An asparagine sits just past the end of a strand in the target, an invasion associated locus B family protein from Rhodobacterales. A 64-residue minibinder hydrogen-bonds to it, pairs with that strand, and rests a helix on nearby hydrophobic side chains.

Target sequence: MKIWLGALGISLGLAHPLAAQENGKLPWSVNCGNPGIGTELVCEMTQSIVLTENNQRLTSIAFVKPAGKGETEAVLTLPFGLLFSEGLIAKVDDVEVARLEFLTCEAQGCFARSPVSSEWMSALRTGNQLTIESKNTAGDPISFGFDLTGFSKVSDLLP

Starting binder: MRISLSLPFSPDDDDDEKDRAKIEAMKEINRILREAAEKGEPLSPEQRREIIEIAKRYGINLEA

Co-folded model of the target and the binder:
């Protein structure tokens, strides 16, 4: 289990406490570190959105990149109450780019992850909005939108 | 030694150079740490001072 992915987004929600609320800032934050002594750096770019009145129910996506080698991975944190059996569909500007499966749920939400293909990466760099489509337990469509403003700029910063 | 860095981003293009410099500083500290680990040797006093100075200048968190 990768240490940065094993952080399970508890810090991800806290890493972006006001991003959705502040005008004039890009919607991304960057976190880098060495997961262990003598290892390559791992950097991630994260967007979080507070969905509920109590500010504790966050929706987030993190794109995680180990320096030098390895494939970028998308890690989603989503609220409870989604229908697991159908998974998740990722779209950029209404074009399907990926499907993700739920991994597990913990106290702060449910997690899903997927490798980011070259096609998905290309869409992220040129698109405007990433939408994660799901259904609630009643079978109603539910979607979560992420603003791709600055994605290319921030992504190019990651080593 | 563990290192970490957190960057909120701004729409200002001038901040890109500052953020890139912080990432490059992270890479430099990690290069020093990896070289010492490859040799199986503790950091020298000079290496420790250099890491601390870089980290302070660029706002990089250090954990022993």
């Amino acid at each position: 289990m990768k240490i940065w992915l094993g952080a399970l987004g508890i810090s991800l929600g806290l890493a972006h406490p006001l991003a959705a609320q502040e005008n004039g800032k890009l919607p991304w934050s960057v976190n880098c570190g060495n997961p262990g002594i003598g290892t390559e750096l791992v950097c991630e770019m994260t967007q979080s959105i507070v969905l509920t009145e109590n500010n504790q129910r966050l929706t987030s996506i993190a794109f995680v990149k180990p320096a030098g080698k390895g494939e970028t991975e998308a890690v989603l944190t989503l609220p409870f109450g989604l229908l697991f059996s159908e998974g998740l569909i990722a779209k950029v500007d209404d074009v399907e780019v990926a499907r993700l499966e739920f991994l597990t749920c913990e106290a702060q939400g449910c997690f899903a992850r997927s490798p980011v293909s070259s096609e998905w990466m290309s869409a992220l760099r040129t698109g405007n909005q990433l939408t994660i489509e799901s259904k609630n337990t009643a079978g109603d469509p539910i979607s979560f939108g992420f603003d791709l403003t600055g994605f290319s700029k921030v992504s190019d910063l990651l080593p | 030694m563990r290192i970490s860095l957190s960057l909120p981003f701004s729409p200002d293009d001038d901040d890109d150079e500052k953020d890139r410099a912080k990432i490059e500083a992270m890479k430099e500290i990690n290069r020093i740490l990896r070289e010492a680990a490859e040799k199986g040797e503790p950091l020298s006093p000079e290496q420790r001072r250099e890491i601390i100075e870089i980290a302070k200048r660029y706002g990089i968190n250090l954990e022993a």

Nothing here is measured: every structure and every effect on binding is a model's prediction.

The first mutant changes binder S to F at position 6, in the strand, and L to S at position 33, in the helix. The modelled interface deteriorates sharply. Phenylalanine cannot make serine's hydrogen bond to target N31, and S33 loses a faint contact with target N34. Either replacement could be responsible.

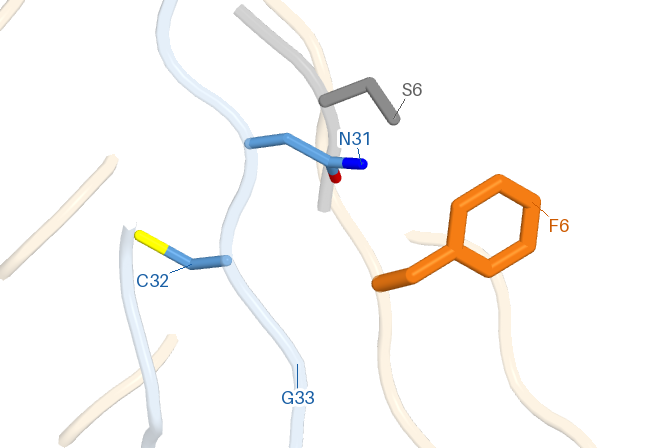
S to F at position 6 near target N31, C32 and G33, with the old binder overlaid on the new pose (old side chain gray, new orange, target blue). Dashes in these pictures mark polar contacts in a single prediction; the description keeps to bonds found in a majority of the models.

With R to K at position 2 and N to Y at position 30, the modelled interface deteriorates severely. The original side chains hydrogen-bond to the backbones of target P35 and T39, respectively. The mutant cannot be placed reliably, so its contacts offer no explanation.

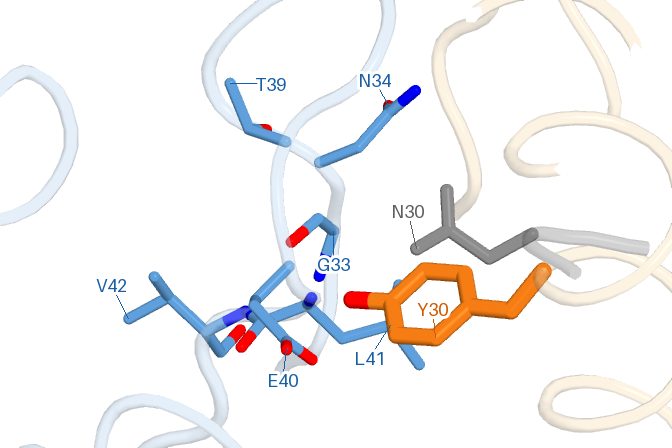
N to Y at position 30, overlaid on the earlier pose, near target N34, T39 and L41.

Replacing D with L at position 16, in the helix, improves the modelled interface. A salt bridge to target K153 disappears, but leucine still lies against that residue. Lysine has a long hydrocarbon stem, which plausibly suits a nonpolar neighbor. This mutant becomes the running best.

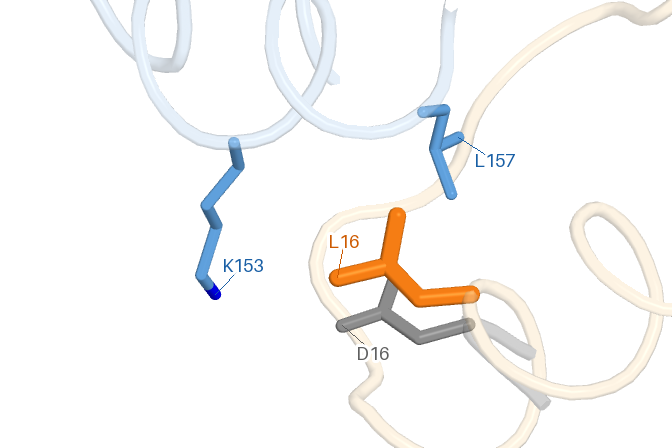
D to L at position 16, beside target K153 and L157.

Further along the helix, I to L at position 23 makes the modelled interface deteriorate greatly. Isoleucine reaches target L157 and P159, whereas leucine reaches only L157, and binder L7 loses its packing against target V30. The two side chains are isomers, so shape probably matters here.

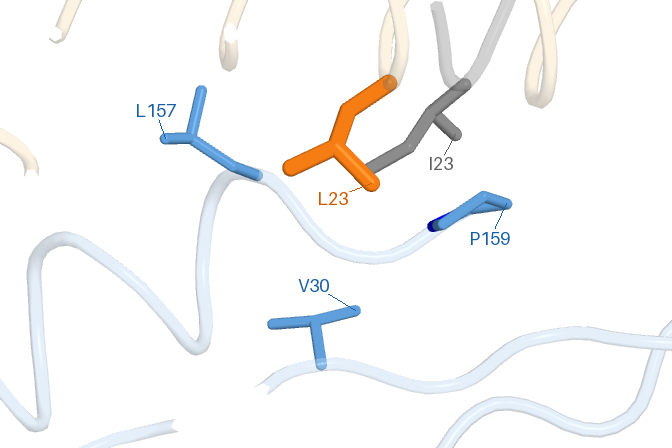
I to L at position 23, with target V30, L157 and P159.

The strand next takes I to V at position 3 and L to Q at position 7, and the modelled interface deteriorates. V3 only grazes target N34, losing isoleucine's backbone hydrogen bonds. Q7 exchanges pairing and packing with target V30 for a backbone bond to target N31. Binder F9 now pairs with V30, suggesting a slipped strand register.

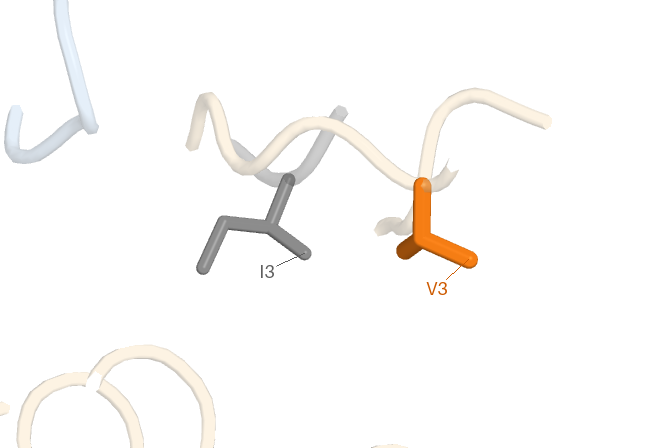
I to V at position 3, with the old binder overlaid on the new pose.

Combining M to L at position 1 with K to L at position 27 improves the modelled interface. Position 1 keeps its backbone bond to target N34. In the helix, L27 retains lysine's contact with target P159 and adds target L41, so fuller hydrophobic coverage is the likely benefit. Both replacements enter the running best.

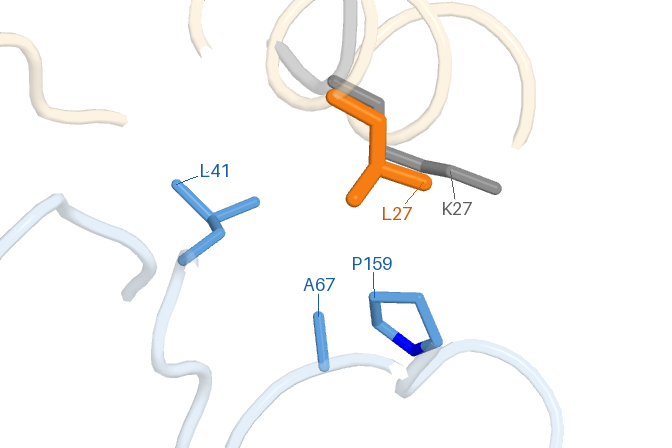
K to L at position 27, among target L41, A67 and P159.

After M to Q at position 26, the modelled interface deteriorates. Methionine nestles against target C32 and L41; glutamine keeps L41 and hydrogen-bonds to the backbone of C32. The binder shifts, and its L1 and I3 lose backbone bonds to target N34. Satisfying the new amide may pull the strand out of place.

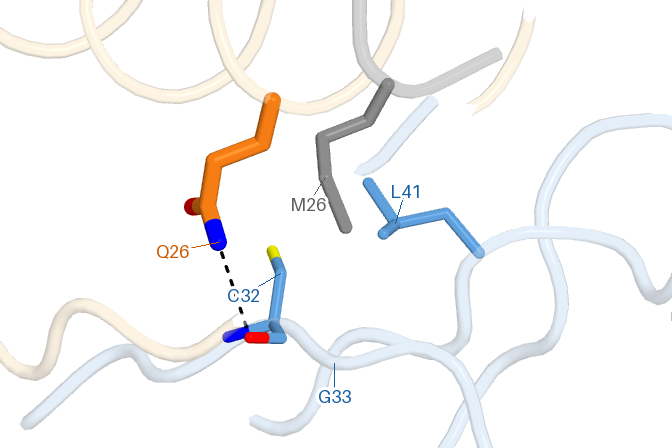
M to Q at position 26, near target C32, G33 and L41.

In the loop after the strand, F to P at position 9 comes with P to M at position 11, and the modelled interface improves. Position 9 leaves target V154 and L157 for K25, W28 and S29, while position 11 moves from target G24 to K25. Between them, binder S10 gains a backbone bond with target L26. Relocating the rigid proline may help the loop follow the target chain, though neither replacement is tested alone. Both join the running best.

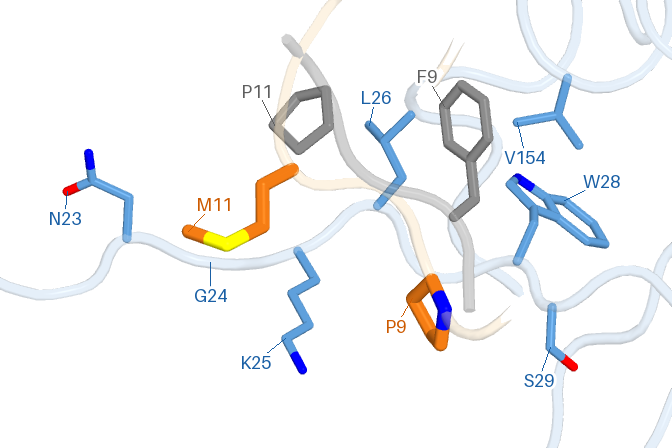
F to P at position 9 and P to M at position 11, with target K25, L26, W28, S29 and V154.

Changing L to G at position 7 brings a large deterioration of the modelled interface. The backbone bond to target V30 survives, but glycine has no side chain to pack there, and the adjoining loop rearranges its contacts. Lost packing and added flexibility are both plausible costs.

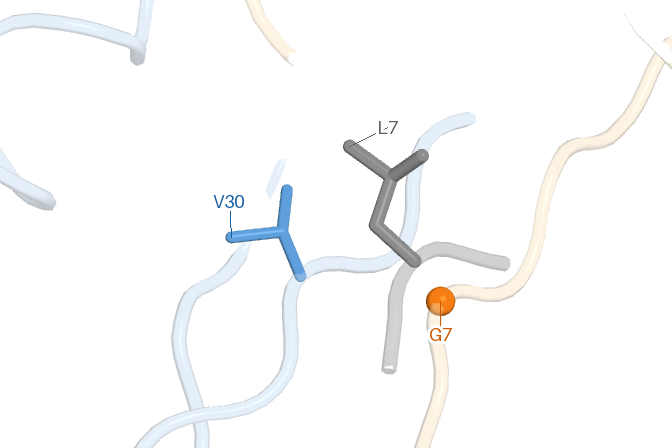
L to G at position 7, opposite target V30.

A mutant with S to Y at position 4 and L to I at position 16 leaves the modelled interface essentially unchanged. Tyrosine, like serine, merely brushes target C32 and G33. Position 16 trades target K153 for L157, apparently one nonpolar contact for another. The running best stands.

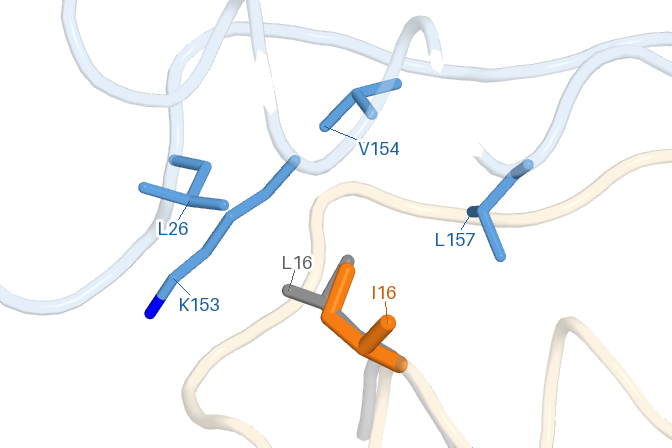
L to I at position 16, near target L26, K153, V154 and L157.

When L to D at position 7 accompanies D to A at position 19, the modelled interface deteriorates. D7 loses both pairing and packing with target V30, as might be expected for a charge facing a hydrophobic side chain. Position 19, in the helix, remains at the fringe of target L157.

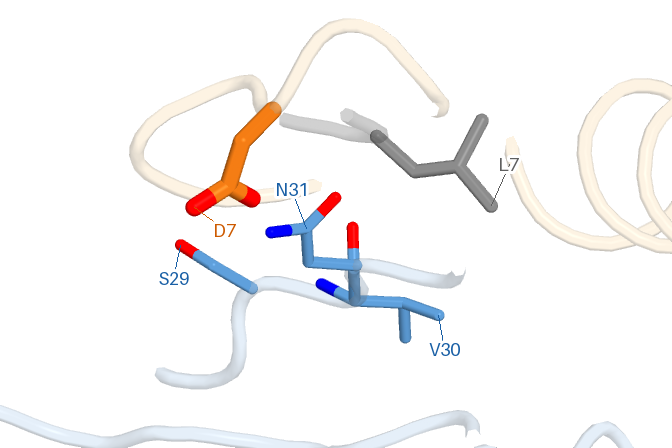
L to D at position 7, with target S29, V30 and N31.

Next come L to G at position 1 and L to M at position 5. The modelled interface deteriorates, although both keep their backbone bonds, to target N34 and C32 respectively. Binder I23 loses touch with target C32, but the contacts give no clear cause.

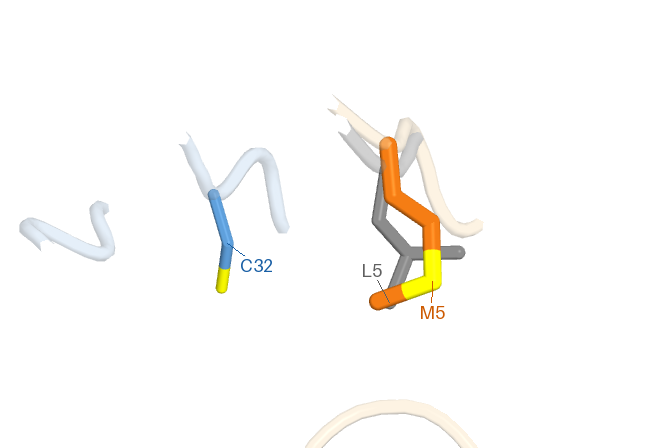
L to M at position 5, beside target C32.

Pairing R to K at position 2 with I to R at position 3 causes the modelled interface to deteriorate steeply. K2 loses arginine's hydrogen bond and packing at target P35. R3 hydrogen-bonds to target N34, but without isoleucine's backbone pairing or packing. This end of the strand appears to come loose.

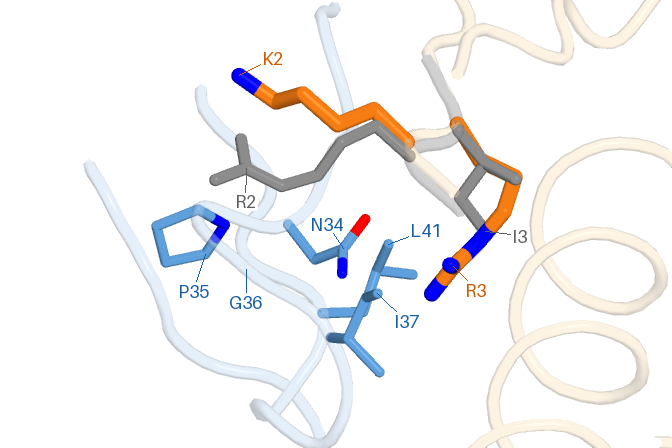
R to K at position 2 and I to R at position 3, near target N34, P35 and L41.

Reverting L to M at position 1 leaves the modelled interface about level, and the running best keeps leucine. Either residue bonds to target N34 through its backbone. This suggests that L27 supplied the earlier joint gain.

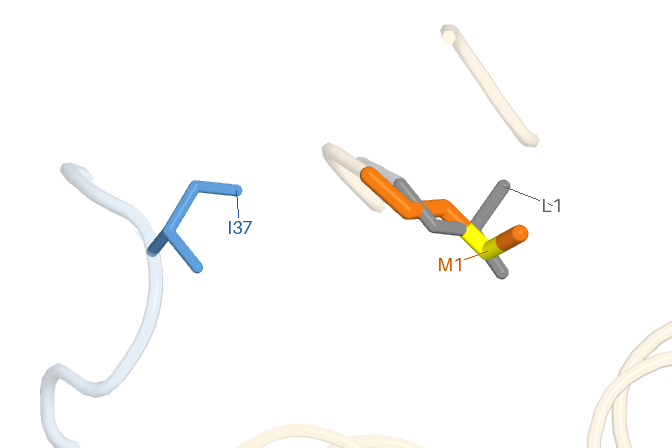
L to M at position 1, beside target I37.

With L to V at position 7 and D to N at position 19, the modelled interface deteriorates. Valine preserves the backbone bond to target V30 but seems too short to pack against it. N19 gains contact with target L157, while the binder's loop loses contacts with target K25 and L26.

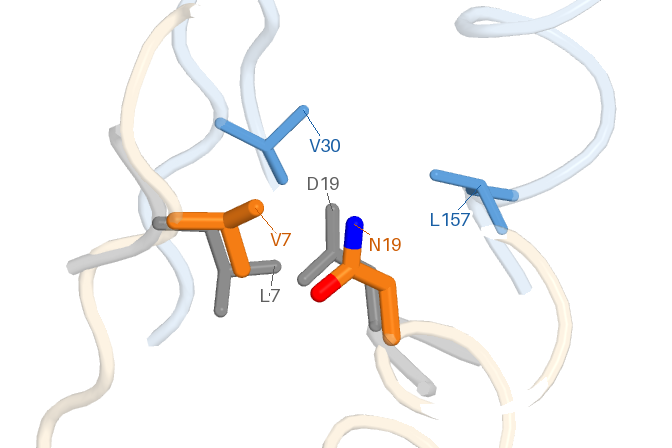
L to V at position 7 and D to N at position 19, with target V30 and L157.

The helix takes D to I at position 19 and L to I at position 27, and the modelled interface deteriorates markedly. I19 settles against target L157, while I27 keeps target P159 but loses L41. Two side chains branched near the backbone may also suit the helix poorly; their effects cannot be separated.

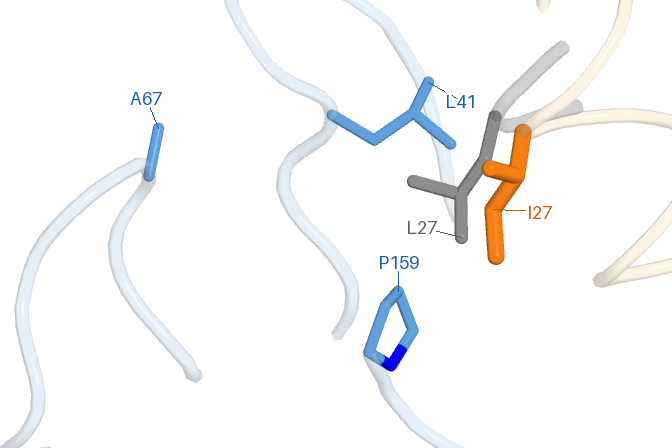
L to I at position 27, among target L41, A67 and P159.

The overall best carries L1, P9, M11, L16 and L27, and its modelled interface is confidently predicted and greatly improved over the start.

Final binder: LRISLSLPPSMDDDDLEKDRAKIEAMLEINRILREAAEKGEPLSPEQRREIIEIAKRYGINLEA

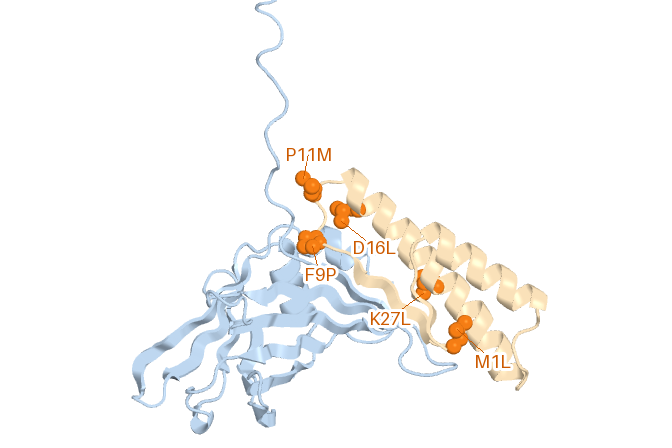
The final complex, with the target pale blue, the binder pale orange and side chains that differ from the start as orange spheres.

The predictions favor a binder strand whose positions 3, 5 and 7 pair with the backbones of target N34, C32 and V30. Leucine fits position 7, where every mutant with a smaller or polar residue fares worse. Binder R2, I3 and S6 add side-chain contacts, and P9 and M11 lay the loop along target K25 to S29, though the evidence for these comes from paired replacements.

On the binder's helix, the predictions favor nonpolar side chains of particular shapes: leucine or isoleucine at 16 near target K153 and L157, isoleucine at 23 against L157 and P159, methionine at 26 against C32 and L41, and leucine at 27 spanning L41 and P159. Binder D13 and R34 flank these with salt bridges to target K153 and E40, although neither is varied. The predictions argue against disturbing the strand pairing, placing an amide at 26, or assuming that leucine and isoleucine are interchangeable.